# Interface substitutions in a minibinder against a cyclic nucleotide-binding domain

A phenylalanine projects from a helix of the target, a cyclic nucleotide-binding domain-containing protein from Nitrospiria, and meets both the first helix and the C-terminal loop of a 66-residue minibinder.

Target sequence: MNSSVRDIMLQIKKEGGFFRVFSEEEIGLTSTYFTISEYPAGSVPAKPGEPLNLMGIMVSGEAIYEEETDLKGKLIVQARMTRGSTLAHPSMFGAKPPPVRVFLPKDSVFLVIDKASFELFLKKHPEIGVKFQQELIRVLFIRLRNYAARFAGVS

Starting binder: MKSRRERLLEKFANEAMDFIMDKLNKKLKNGEPPRPTEEDFDELEEFIEKFNKEYGTDFSLSMFFI

Predicted complex (target, then binder):
């Protein structure tokens, strides 16, 4: 068991974050599939149109999500994300890579699961895996609502 | 008071969640790993296209993955 990952997930749960609906037992099992990854300031873990076969949950730092416009090379900031936010690249799920860049302006730390580990997780713990995916989707819709509200306020 | 666009986004989010969860729960029921497939994403795109046609919206699959 990776106790460092487990302790971080438990703390995110206490903060009302991604793991709030997971039991401590479910977190214990889930944590064994994640690792801790550190990225220096200036890192670009996701590039437009390139596959990224992992997903992550930010422990510390900052991520800027940018979408490539119809004018190639021109990026529009979609969101600024901090501790507890998720990175869920669609290539993890077999979807085509989107025109999205993820840029880290600060030293950042993520809990990361790669595609092979995620597939094993879903096979070995399918009910937890469904709960996990439901929470990913819920977080994404919250982000979309915040994005829509931000654009309405600009006009 | 929520705009029409905000109400439609909430409706879209709820219906998309139900669509996705129905697929994942069927995989559980059938003893399959509950992993979305490329075919599942093709069907989700078809759902999105039908929603957009019915309500005059422009939602896309890329909105799920930022």
């Amino acid at each position: 068991m990776n106790s460092s990952v487990r302790d971080i997930m438990l703390q995110i749960k206490k903060e009302g974050g991604f793991f709030r609906v997971f039991s401590e037992e479910e977190i214990g099992l889930t944590s064994t599939y994640f690792t801790i990854s550190e990225y220096p300031a200036g890192s670009v873990p996701a590039k437009p149109g390139e596959p990224l076969n992992l997903m992550g949950i930010m422990v510390s730092g900052e991520a800027i999500y940018e979408e490539e416009t119809d004018l190639k090379g021109k990026l529009i900031v979609q969101a600024r994300m901090t501790r507890g936010s998720t990175l869920a690249h669609p290539s993890m799920f077999g979807a085509k890579p989107p025109p999205v860049r993820v840029f880290l302006p600060k030293d950042s730390v993520f809990l990361v699961i790669d595609k092979a580990s995620f597939e094993l997780f879903l096979k070995k713990h399918p009910e937890i895996g469904v709960k996990f995916q439901q929470e990913l989707i819920r977080v994404l819709f919250i982000r979309l609502r915040n994005y829509a509200a931000r654009f309405a306020g600009v006009s | 008071m929520k705009s029409r666009r905000e109400r439609l986004l909430e409706k879209f989010a709820n219906e998309a969640m139900d669509f996705i969860m129905d697929k994942l729960n069927k995989k559980l029921k059938n003893g399959e790993p509950p992993r979305p497939t490329e075919e599942d994403f093709d069907e989700l795109e078809e759902f999105i296209e039908k929603f957009n046609k019915e309500y005059g919206t422009d939602f896309s699959l890329s909105m799920f993955f930022i």

This residue, target F141, lies against binder F12, A13, A16 and F64. The loop after the binder's first helix runs past target E119 and L122, and its second helix reaches target F93. All structures are computed, and each binding outcome is a prediction drawn from the modelled interface, not a measurement. Each mutant is made from the best design so far, and its substitutions are kept only if predicted binding improves.

(1) Looking at E10D with M63H, the predicted verdict on binding is favorable. In the first helix, E10 only grazes target R145, whereas the shorter aspartate forms a salt bridge with it. In the C-terminal loop, histidine trades methionine's packing against target L144 for a hydrogen bond to target E67. Binder F64 moves from target F141 to L144, while binder M17 gains target F141 and binder F41 gains target P90. Either new polar pairing could explain the gain, and both substitutions are carried forward.

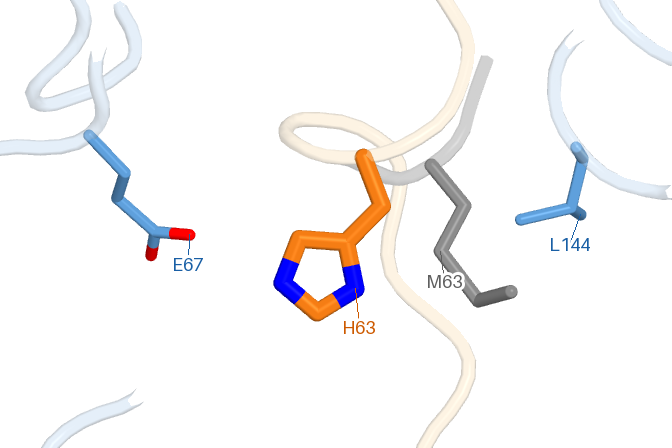
M63H beside target E67 and L144, with the old side chain in gray, the new one in orange and target residues in blue. The close-ups each come from a single predicted structure, whose polar contacts are dashed; the text follows the consensus of the predictions, so the two can differ.

(2) The next substitution is F41L, and predicted binding worsens. In the second helix, F41 rests against target P90, F93 and A95. Leucine keeps F93 and A95 but misses P90, suggesting that a broad ring covers this nonpolar patch better than a smaller, branched side chain.

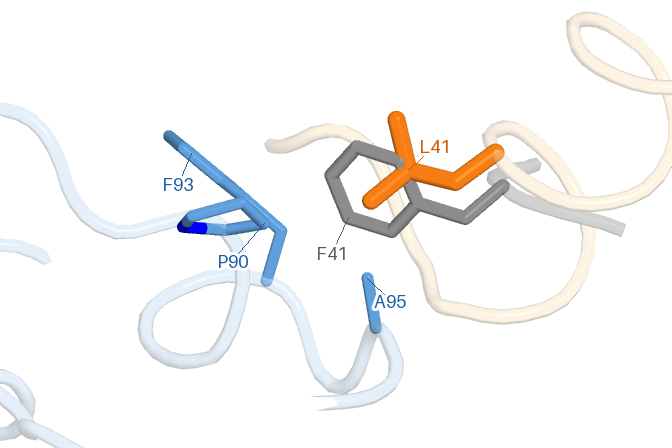
F41L with target P90, F93 and A95.

(3) F41Y: a worse binder, by prediction. Tyrosine keeps target P90 and A95 but loses F93, and binder P33 and R35 lose packing against target K123 and E119, respectively. Together with the leucine result, this suggests that the patch suits an aromatic ring without a polar hydroxyl.

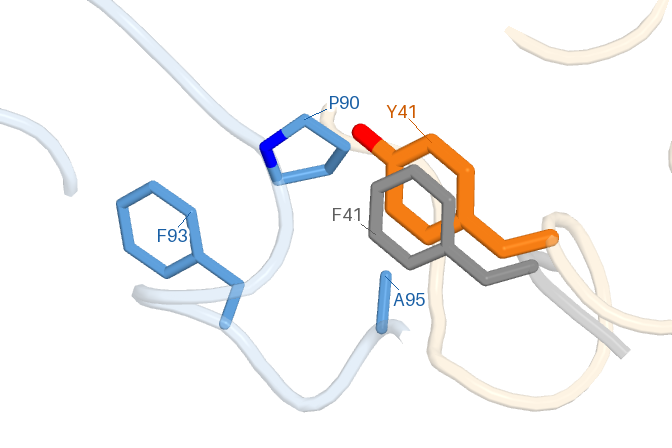
F41Y with target P90, F93 and A95.

(4) Computed for L28E with E38Y: much weaker binding. Beforehand, L28 in the first helix lies against target P126 and V130, and E38 in the second skims target F93 and G94. The mutant cannot be placed reliably, so its contacts are unknown. A charge on a nonpolar surface is a plausible cause, but the tyrosine may also contribute.

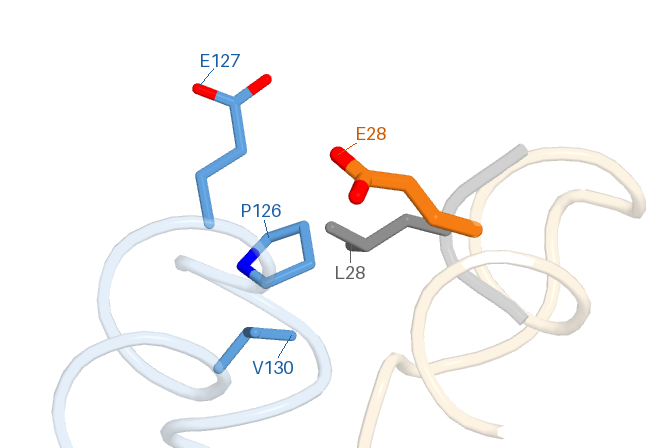
L28E laid onto the earlier design's pose, with target P126, E127 and V130.

(5) Against the target, the L61A form is predicted to perform worse than the best design so far. L61, in the C-terminal loop, only brushes target H89, and alanine makes no lasting contact. Binder F41, F64 and F65 lose target P90, L144 and H89, respectively, so leucine's bulk may help position other side chains.

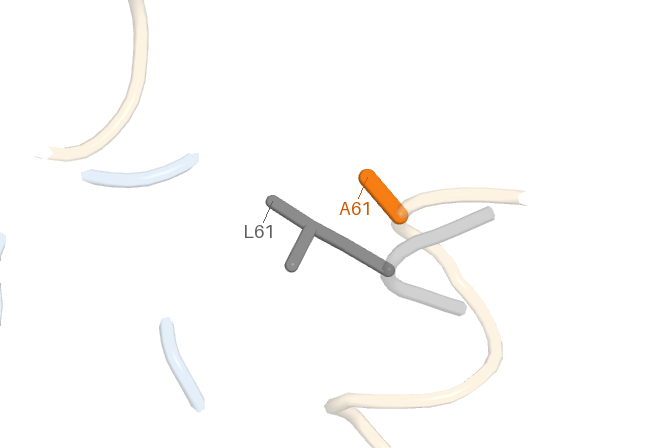
L61A, with no target residue near enough to be drawn.

(6) After P36L, the binder is expected to hold the target more loosely than the best design so far does. P36, in the loop between the helices, sits against target F93, whereas leucine only skims target F93 and Q133. Binder P33 and F41 also lose target K123 and P90. Proline's rigid ring probably shapes the loop as well as supplying contact.

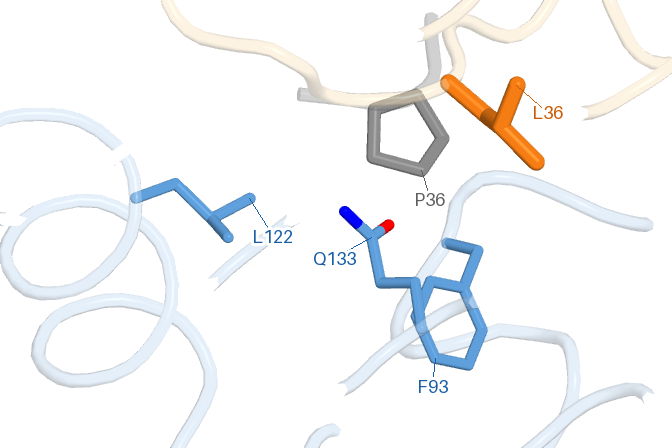
P36L with target F93, L122 and Q133.

(7) For P33W, the predicted verdict is strongly unfavorable. P33 lies against target K123 from the same loop, and the mutant has no dependable bound model. Tryptophan may be too large here, or the loop may need proline's backbone restraint.

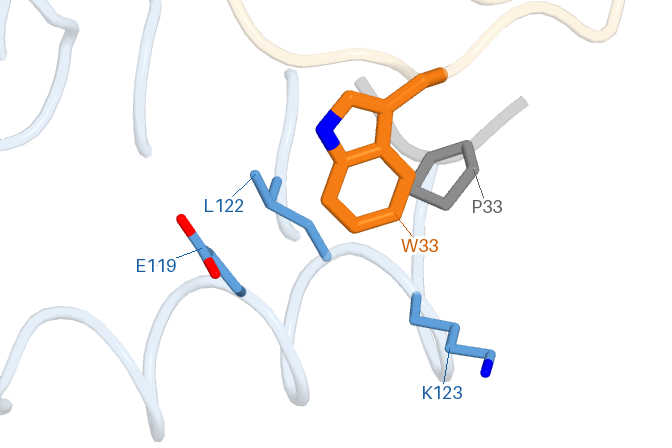
P33W with target E119, L122 and K123.

(8) With R35F, modelled binding worsens sharply. R35, also in this loop, lies along target E119 and L122 and forms a salt bridge with E119, although it sits near the like charge of target K115. Phenylalanine keeps the packing but has no charge. The salt bridge therefore appears to outweigh any repulsion from K115.

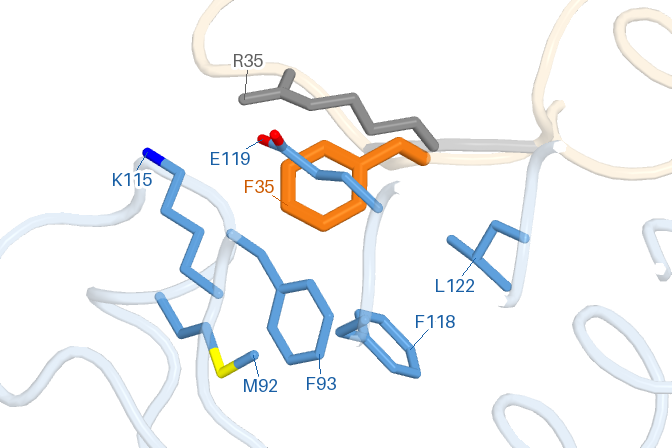
R35F with target M92, F93, K115, F118, E119 and L122.

(9) L9P: a poorer predicted binder. L9, in the first helix, meets target L144 and R145, whereas proline meets target A148 instead. Gains elsewhere, including a hydrogen bond from binder S62 to target E67, do not compensate. Lost leucine packing is a likely cause, and proline may also distort the helix.

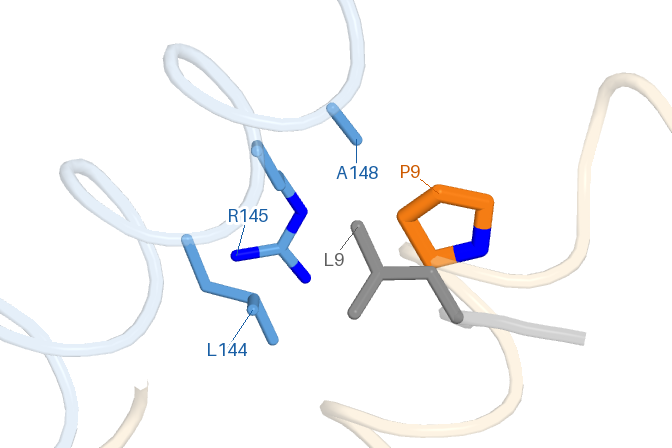
L9P with target L144, R145 and A148.

(10) Computed for E38L: essentially unaltered binding. Glutamate only grazes target F93 and G94, while leucine settles against G94. Contact with a glycine at the interface edge apparently adds little, and E38 stays.

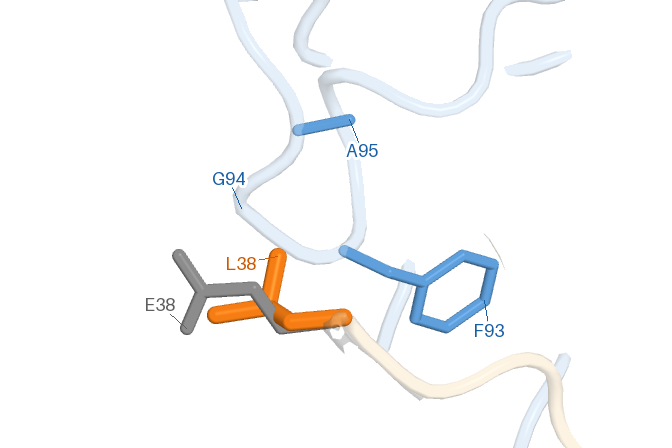
E38L with target F93, G94 and A95.

(11) The I20V form is predicted to perform on a par with the best design so far. Both side chains reach target I137 from the first helix, so isoleucine's extra carbon seems dispensable. I20 is retained.

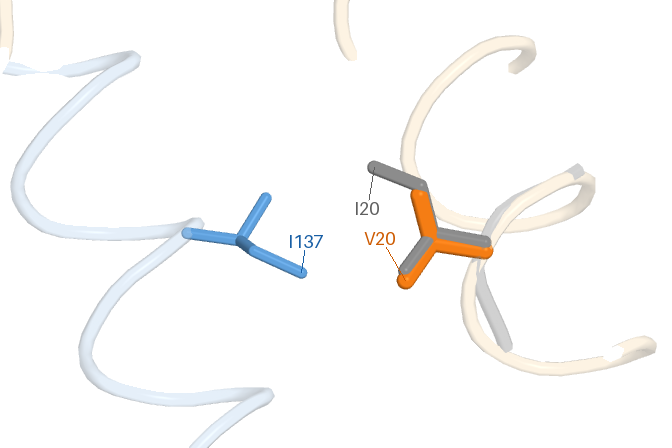
I20V with target I137.

(12) After P36V, the modelled hold on the target is looser. Valine gives up proline's contact with target F93 and makes a backbone hydrogen bond to target Q133. Binder E38 gains a backbone hydrogen bond with target F93, but binder R35 loses its salt bridge to target E119, and binder P33 leaves target K123. As with leucine, removing the proline appears to unsettle the loop.

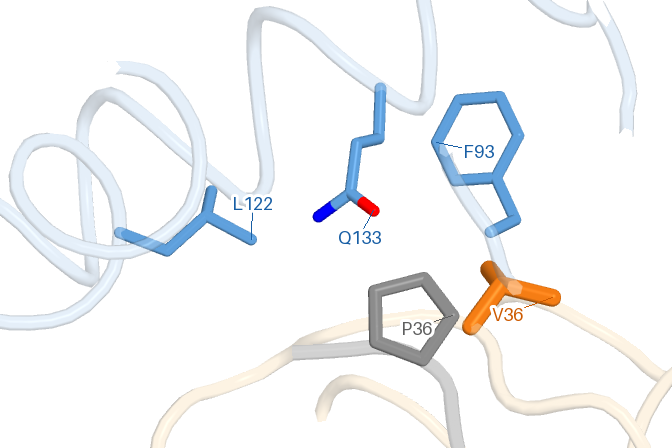
P36V with target F93, L122 and Q133.

(13) Looking at D10L with T37V, the computed verdict is strongly unfavorable. Leucine cannot form D10's salt bridge to target R145, and valine removes the hydroxyl of T37, a loop residue in faint contact with target F93. No trustworthy pose emerges. The missing charge pair is a reasonable suspect, but neither substitution is tested alone.

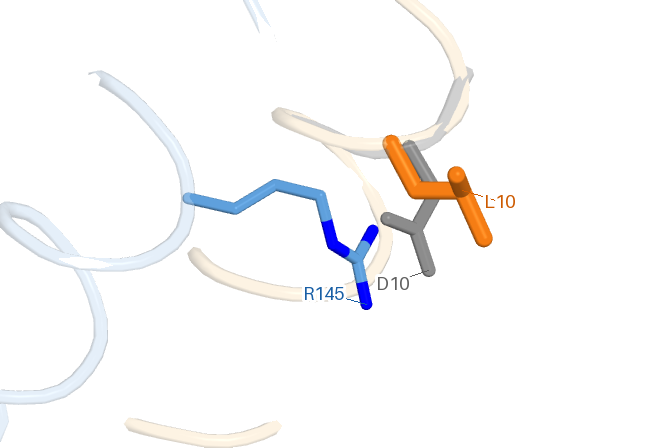
D10L laid onto the earlier design's pose, with target R145.

(14) Here the substitutions are E6Q and P36L, and predicted binding worsens. Position 6, in the first helix, has no persistent target contact with either side chain. L36 again only skims target F93 and Q133, and binder H63 exchanges its hydrogen bond to target E67 for contact with target L144. The result resembles P36L alone, with no sign of rescue by glutamine.

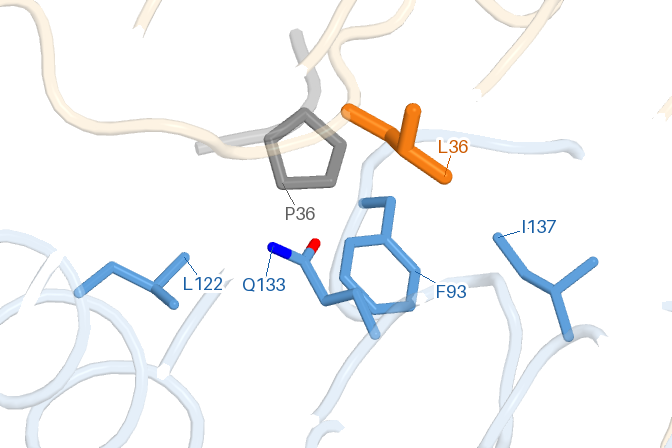
P36L with target F93, L122, Q133 and I137.

(15) P36L with H63S: a worse binder in the model. Packing against target F93 again fades at position 36. The short serine loses histidine's hydrogen bond to target E67 and scarcely reaches target L144. Because P36L is unfavorable alone, the serine's own cost is unclear.

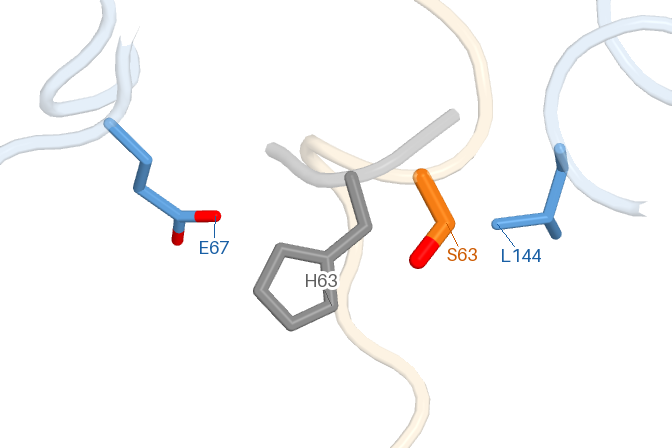
H63S with target E67 and L144.

(16) Computed for L9K: far weaker binding. Like proline, lysine leaves target L144 and R145 for A148, and binder F64 also loses target L144. Lysine suits helices, so lost hydrophobic packing is the likelier shared explanation. A positive charge near target R145 may add to the penalty.

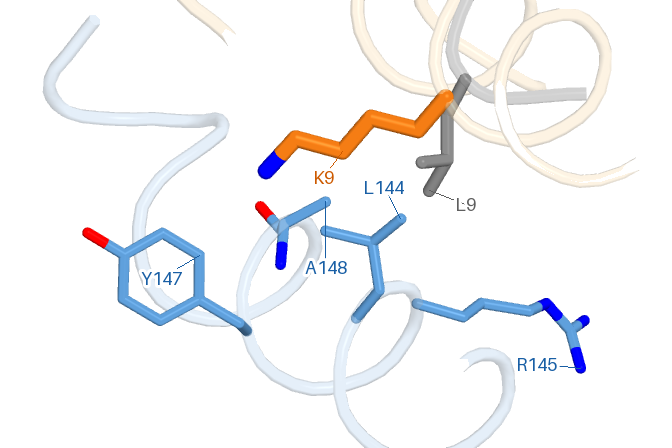
L9K with target L144, R145, Y147 and A148.

(17) Against the target, the I20F form is expected to fare worse than the best design so far. Phenylalanine still meets target I137, but binder M17 loses target F141. Since valine is tolerated, the larger ring may crowd its neighbors, though the contacts do not establish this.

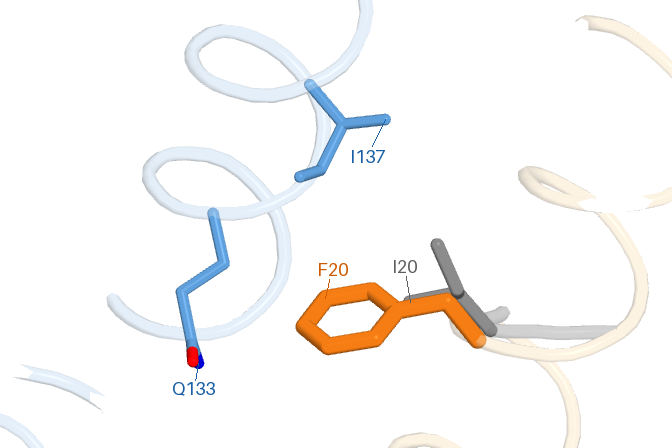
I20F with target Q133 and I137.

(18) After A13L, the binder is predicted to hold the target more tightly than the best design so far does. From the first helix, alanine touches only target F141, while leucine spans F141 and R145. Binder A16 loses target F141, but binder F41 gains target G94, and binder I66 gains target A88 and a backbone hydrogen bond to target T86. The larger side chain probably fills spare room beside the target helix, and it is kept.

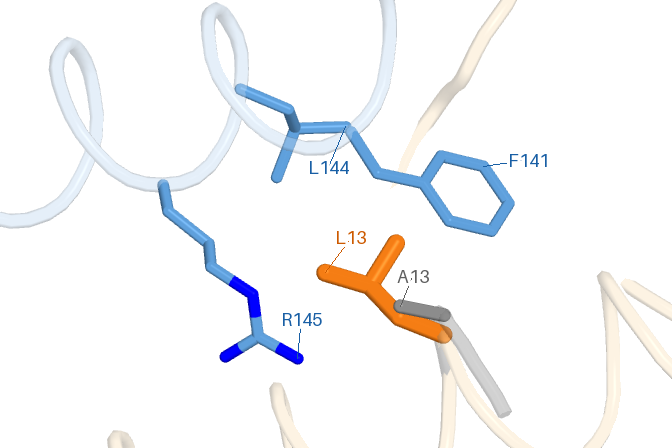
A13L with target F141, L144 and R145.

The best design overall carries E10D, A13L and M63H. It is predicted to bind far better than the starting design, with a confidently modelled interface.

Final binder: MKSRRERLLDKFLNEAMDFIMDKLNKKLKNGEPPRPTEEDFDELEEFIEKFNKEYGTDFSLSHFFI

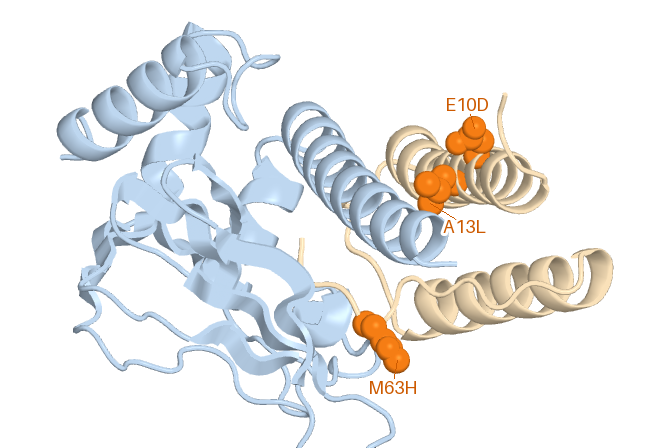
The whole final complex, with the target in pale blue, the binder in pale orange and side chains that differ from the start as orange spheres.

The predictions favor a hydrophobic face on the binder's first helix, with leucines at 9 and 13 near target F141 and R145, and a compact branched residue at 20 against target I137. Binder M17, M21, L24 and L28 extend this face. Aspartate at 10 and histidine at 63, opposite target R145 and E67, are favored as a pair.

In the binder's middle loop and second helix, the models prefer prolines at 33 and 36, arginine at 35 to pair with target E119, and phenylalanine at 41 over target P90, F93 and A95. At the C-terminal end, leucine is preferred to alanine at 61. Binder F64, F65 and I66 make broad, mostly nonpolar contacts in the final model, although no mutant tests them. The predictions argue against replacing those loop prolines, removing salt-bridging charges, placing proline or charge on the hydrophobic helix face, or putting an aromatic ring at 20.